Scientist: The target is a bacterial RelE/ParE family toxin from a type II toxin-antitoxin system, and the binder is a 94-residue minibinder.

The target's sequence is: MEYDVVFPSERVERLFQKTLEKIPNDYRAAIVAAVRSLTTNPRPQGKRTKKLIGELIVSRFTAEYRLRVGPYRVLYDVDDQRKKVVLLKLAKRNEQTYG

The starting binder is: HRREVRRLARQARRLKRVARRLRKREPSALFVLFLFRDAEREIARAQARLTRRTLRNARSALKLAKESFAGWLRRARRRGVDVEGAERILAENQ

The predicted pose of the binder on its target:
């Protein structure tokens, strides 16, 4: 079962790109690799992936899932009927420290 | 290493064109196109300042874009999309 990774609009794609350009290259590569893995596992280790209720709504999608990569997170939605992973935002986590 | 950076640039440009054409018919190609644009940015950094680090980053970005394109092409073929031309061009630019 394989999913396609998409953006909901050109605007979201551009914002994602601008954020990615500012991220150090090692984390950038890790983020892209993690996003690519969603094509075969759209909800990795699912029980600890929390729904982000009401935080972000973009073009009829909600940020129901997040993918954590170091100090960064990718907010996304999943459309199982169309087999799409919809990327909504790339953000740096708050100042919480990984131990 | 400057010859290699020029080769990476030619590959990225050609594959980006192919992905852009596919996106016009197949919106799901958008993330693959995004990755080739990202690879072009890393290659441009290596062109501006050629170091082991900038070259490694350019190689890595283009490799990831190519791998993602290969996966996308396999899925598109299963959906019945005519991707033979794109598959040939990817194979020629490995």

What is the site like?

Colleague: It spans target helices, strands and loops, with a hydrophobic patch bordered by charged residues. The complexes are models and the outcomes are predictions drawn from them, so nothing here is measured.

Scientist: Start with L35A. Binder Leu35 rests against target Val32. Would this variant be predicted to bind better or worse than the start?

Colleague: Worse, and it has no reliable pose. Alanine is probably too short to cover the valine, so Leu35 stays.

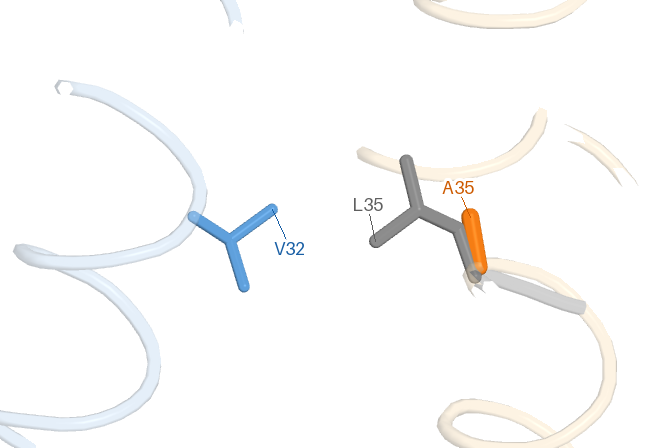
L35A laid onto the earlier pose near target Val32, with the old side chain gray, the new one orange and target residues blue. Dashes in these pictures mark polar contacts in a single prediction; the text counts only contacts that most of the models share.

Scientist: S28T changes binder Ser28, which touches target Asp4. Is that a stronger or weaker predicted binder?

Colleague: A weaker one, with an uncertain placement. Threonine adds just a methyl group, and it is unclear why this design objects.

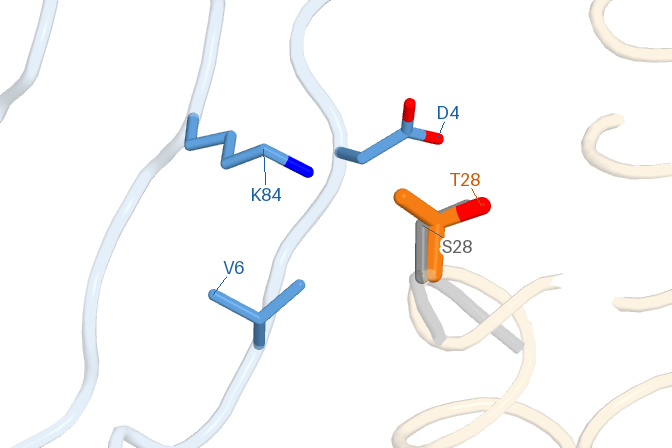
S28T with target Asp4, Val6 and Lys84.

Scientist: Binder Arg75 touches target Glu2 and forms a salt bridge with Asp4. True or false: R75V is expected to favor binding.

Colleague: False; it is expected to disfavor binding. No dependable pose emerges, plausibly because valine has neither the reach nor the charge for those acids.

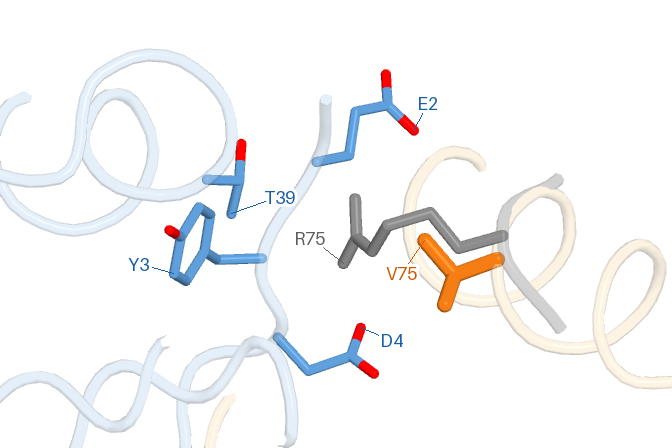
R75V laid onto the earlier pose, near target Glu2, Tyr3, Asp4 and Thr39.

Scientist: S60N changes Ser60, on the binder's third helix, which has no steady target contact. Is predicted binding better or worse?

Colleague: Better, making this the running best. Asn60 has no lasting contact either. Binder Leu30 now touches target Glu10, so the benefit may be indirect.

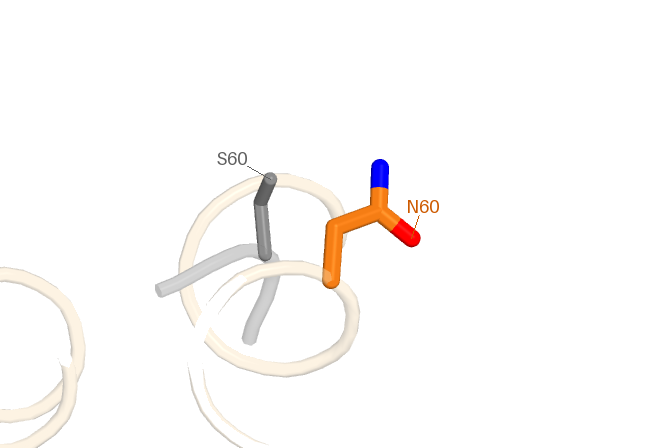
S60N, with no target residue close enough to draw.

Scientist: R75E puts an acid where binder Arg75 meets target Glu2 and Asp4. Stronger or weaker than the running best, by prediction?

Colleague: Far weaker, with no trustworthy pose. Glutamate probably repels both acids. Together with the valine result, that suggests positive charge matters here.

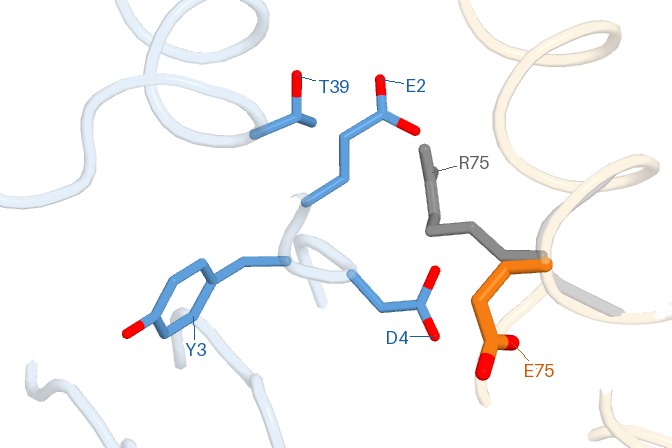
R75E laid onto the earlier pose, near target Glu2, Tyr3, Asp4 and Thr39.

Scientist: His1, in the loop that begins the binder, makes no steady target contact. True or false: H1S would favor modelled binding.

Colleague: True, by a large margin, and it joins S60N in the running best. Ser1 also lacks a steady partner. Binder Phe31 gains contact with target Arg36, but the contacts don't explain so large a gain.

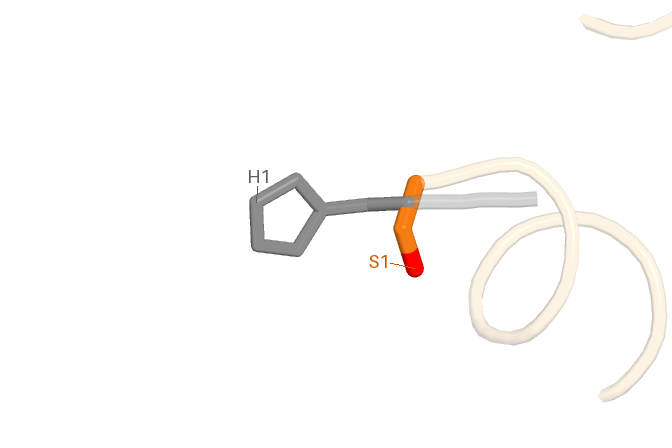
H1S, with no target residue close enough to draw.

Scientist: Binder Glu67 only grazes target Arg36 in this design. Would E67R be expected to bind better or worse?

Colleague: Far worse. Arg67 puts positive charge beside Arg36, binder Phe31 loses its contact with that residue, and binder Phe34 loses target Glu13. Repulsion may unsettle this particular design.

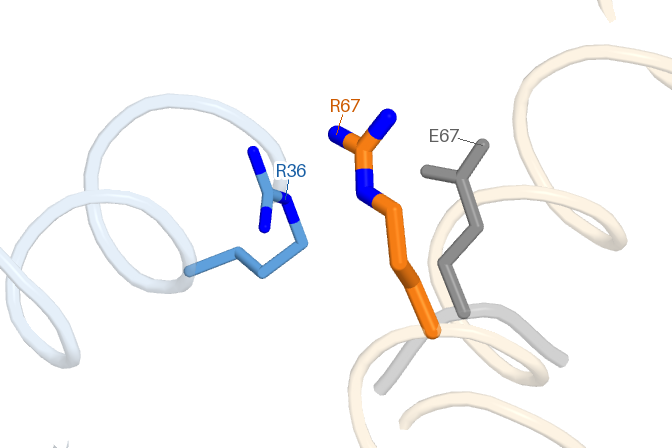
E67R beside target Arg36.

Scientist: Phe34, on the binder's second helix, nestles among target Phe7, Glu13, Phe16, Gln17 and Leu20. Is F34Y a stronger or weaker binder in the model?

Colleague: A weaker one, and the pose changes. Tyr34 hydrogen-bonds to target Asn25 and lies against Arg28, Ala29 and Val32. Burying a hydroxyl without a partner is costly, so the original pocket probably prefers a plain ring.

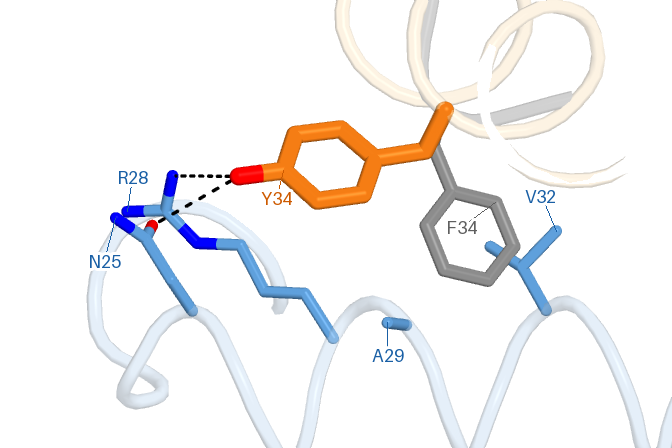
F34Y with the old binder laid onto the new pose, near target Asn25, Arg28, Ala29 and Val32.

Scientist: Back to binder Ser28, against target Asp4. True or false: S28M is predicted to favor binding.

Colleague: False; it is predicted to disfavor it heavily. Met28 reaches target Val6, Pro8 and Phe61. Binder Phe31 gains a backbone hydrogen bond with target Val5, but binder Leu30 loses target Phe7, Glu10 and Glu13. The long side chain seems to shift the helix from its seat.

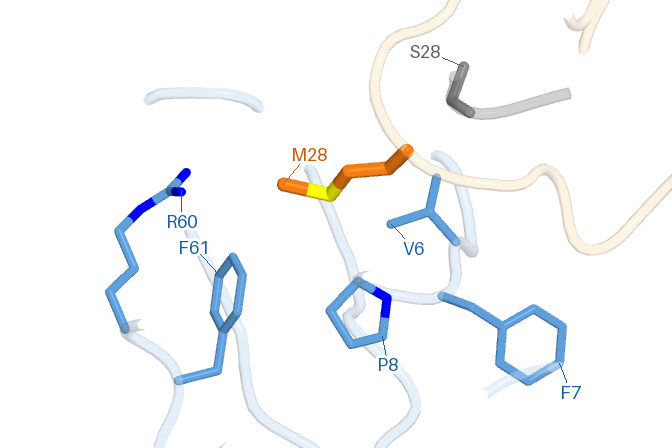
S28M with the old binder laid onto the new pose, near target Val6, Pro8 and Phe61.

Scientist: Binder Asp38 just brushes target Gln17, Leu20 and Val32. Would D38Y bind better or worse in the model?

Colleague: Far better, so the running best now carries H1S, D38Y and S60N. Tyr38 packs against target Val32, and a ring probably suits that nonpolar surface better than a carboxylate does. The gain comes despite binder Arg41 losing its packing with target Gln17, and binder Arg75 its packing with target Glu2.

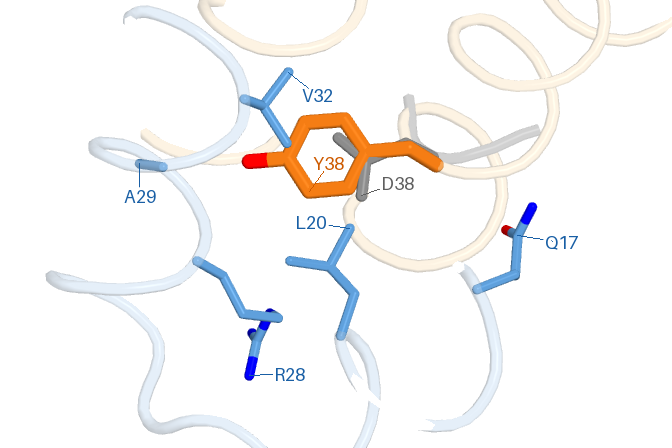
D38Y with target Gln17, Leu20, Arg28, Ala29 and Val32.

Scientist: Binder Glu67 now forms a salt bridge with target Arg36. On this background, does E67R give a stronger or weaker predicted binder?

Colleague: Neither; it is about equivalent, and Glu67 stays. Arg67 again sits near Arg36, while binder Arg75 regains packing with target Glu2. Tyr38 is the only sequence difference from the earlier attempt, so it may steady the interface enough to tolerate the like charges.

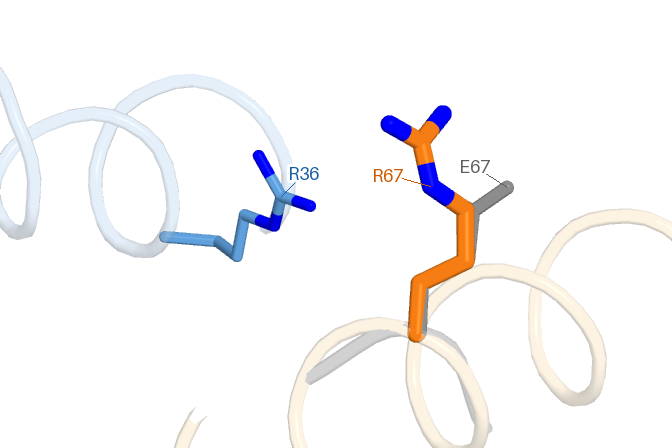
E67R with target Arg36.

Scientist: Binder Arg79 pairs its charge with target Asp4. True or false: R79W would favor computed binding.

Colleague: False; computed binding is about unchanged, so Arg79 remains. Trp79 and binder Arg75 both press against Asp4, perhaps offsetting the lost salt bridge.

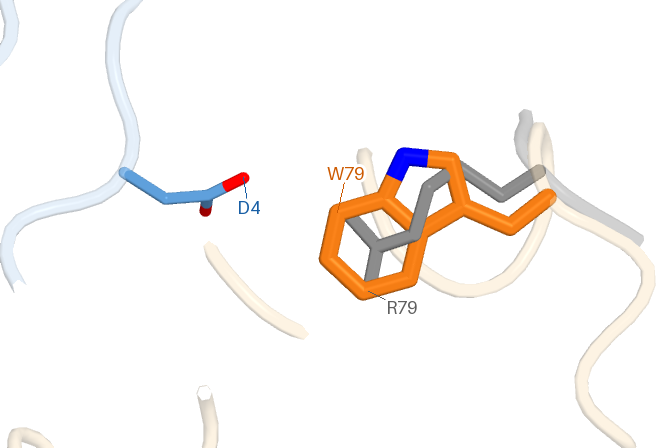
R79W beside target Asp4.

Scientist: Binder Leu64 lies across target Val32, Ala33 and Arg36. Is L64I expected to bind better or worse?

Colleague: Neither; about the same, and it isn't kept. Ile64 retains Val32 and Arg36 but not Ala33, and binder Arg75 packs against target Glu2. Either hydrophobic shape seems adequate.

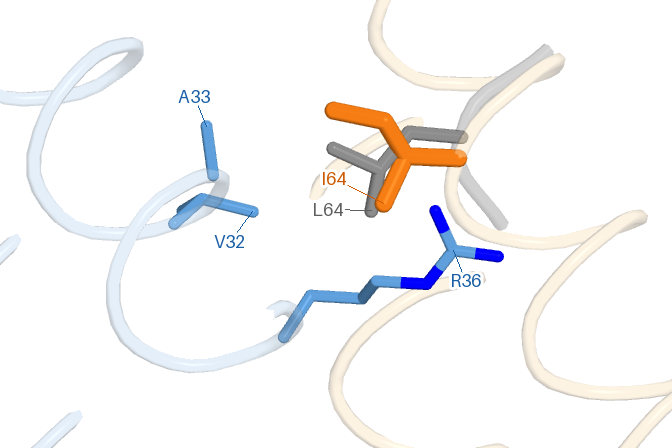
L64I with target Val32, Ala33 and Arg36.

Scientist: Binder Leu30 touches target Phe7, Glu10 and Glu13. Which describes the prediction for L30K, stronger or weaker?

Colleague: Weaker. Lys30 forms salt bridges with both glutamates but leaves Phe7, and binder Arg23 loses its bridge to Glu10. New packing by binder Tyr38, Arg41 and Arg75 doesn't compensate. Covering the target's ring is probably worth more than the new charge pairs.

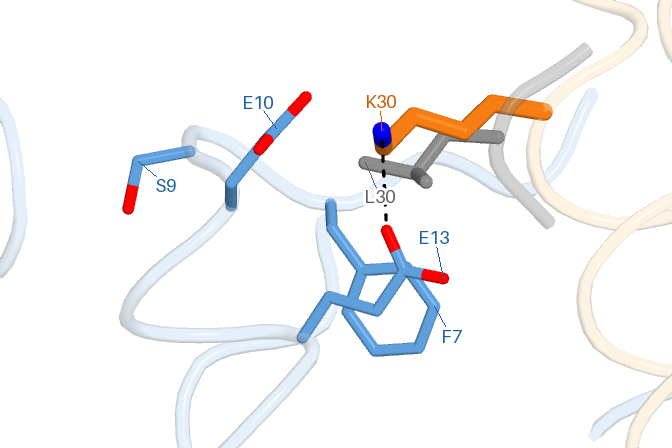
L30K with target Phe7, Ser9, Glu10 and Glu13.

Scientist: Binder Ser28 still touches target Asp4. True or false: on this running best, S28T would favor predicted binding.

Colleague: False; the prediction is about level, and serine stays. Thr28 touches target Asp4 and Val6, and binder Arg75 adds packing with target Glu2 and Asp4. This change hurt the starting design, so the accumulated changes apparently make a little extra bulk tolerable.

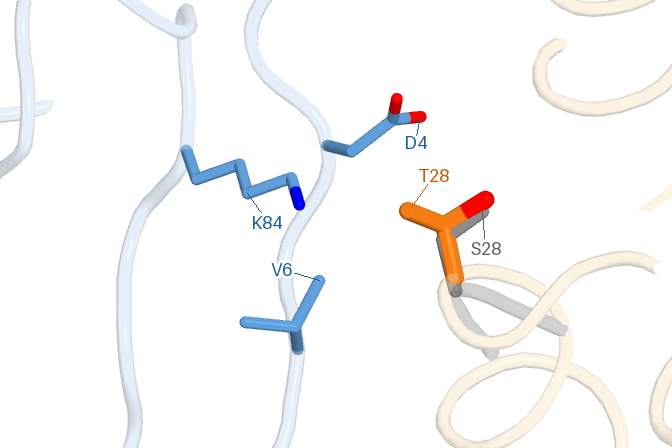
S28T near target Asp4, Val6 and Lys84.

Scientist: Binder Arg45 lies against target Arg28, positive beside positive. Would R45Q be predicted to bind better or worse?

Colleague: About the same, so it isn't carried forward. Gln45 hydrogen-bonds to Arg28, and binder Arg23 and Arg75 gain packing with target Glu10 and Glu2, respectively. Perhaps the repulsion costs little because binder Glu42 also pairs with Arg28.

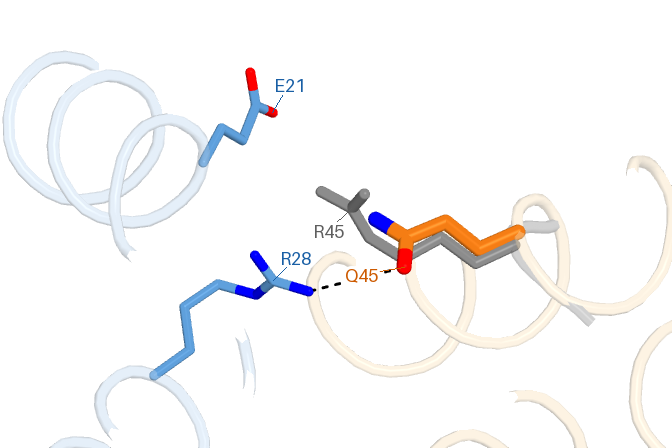
R45Q with target Glu21 and Arg28.

Scientist: Binder Arg74 makes a salt bridge with target Glu2. Is R74A a stronger or weaker binder as modelled?

Colleague: Neither, and Arg74 is retained. Ala74 has no steady contact, but binder Arg75 packs against Glu2, which may make the lost bridge redundant.

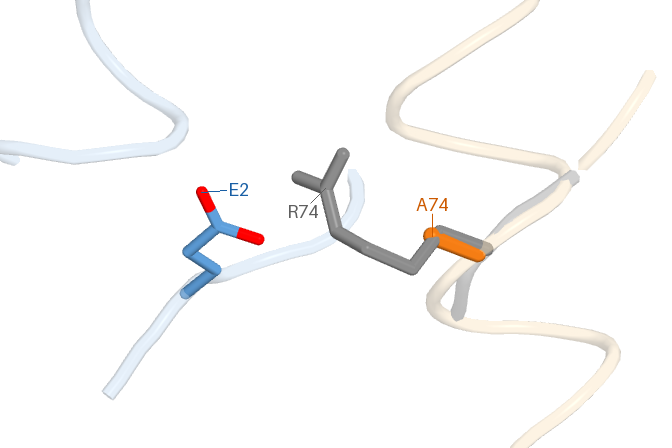
R74A beside target Glu2.

Scientist: Binder Phe31 sits among target Val5, Phe7, Val35 and Leu87. True or false: F31N is expected to favor binding.

Colleague: False; expected binding is far worse. Asn31 touches Val5 and hydrogen-bonds to its backbone but loses the rest of the pocket, and binder Leu64 loses target Ala33. A small polar group apparently cannot replace the buried ring.

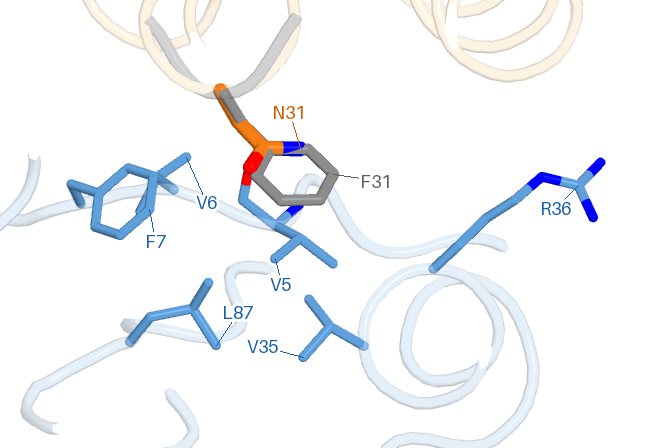
F31N with target Val5, Phe7, Val35 and Leu87.

Scientist: Binder Arg41 hydrogen-bonds to target Gln17 and forms a salt bridge with Glu21. Would R41G bind better or worse, by prediction?

Colleague: Neither; about the same, so Arg41 stays. Gly41 keeps no steady contact. Those polar interactions may contribute little because water competes for them.

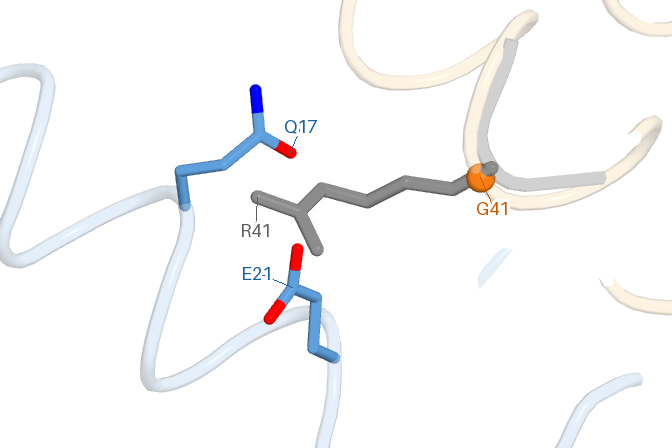
R41G with target Gln17 and Glu21.

Scientist: Which design is best overall?

Colleague: The one carrying H1S, D38Y and S60N. It is predicted to bind far better than the start, and its interface is modelled with confidence.

Its sequence is: SRREVRRLARQARRLKRVARRLRKREPSALFVLFLFRYAEREIARAQARLTRRTLRNARNALKLAKESFAGWLRRARRRGVDVEGAERILAENQ

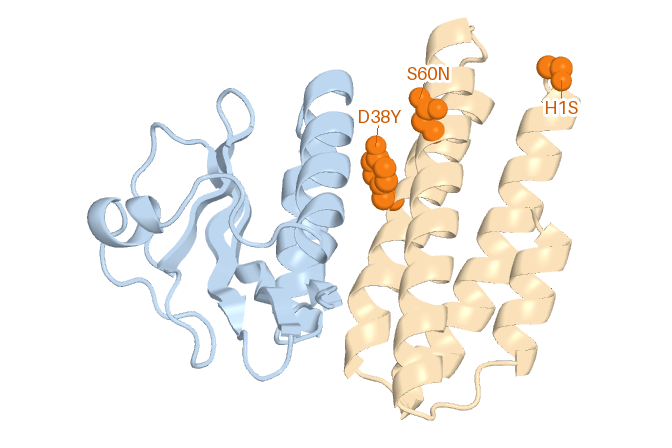
The final complex, with the target pale blue, the binder pale orange and the side chains changed by H1S, D38Y and S60N as orange spheres.

Scientist: So what does this target want from a binder?

Colleague: The predictions favor a hydrophobic face on the binder's second helix: Phe31 and Phe34 in their pockets, Leu30 over target Phe7, and Leu35 and Tyr38 against target Val32. They also favor a small residue at binder position 28 and a positive one at 75, facing target Glu2 and Asp4. Binder Ser1 and Asn60 help for reasons the contacts leave unclear.

With Tyr38 present, binder positions 41, 45, 64, 67, 74 and 79 each tolerate the change tried, though glutamate looks safer at 67, opposite target Arg36. The predictions argue against shrinking binder Leu35, adding polarity at 30, 31 or 34, placing a long side chain at 28, or removing or reversing the charge at 75.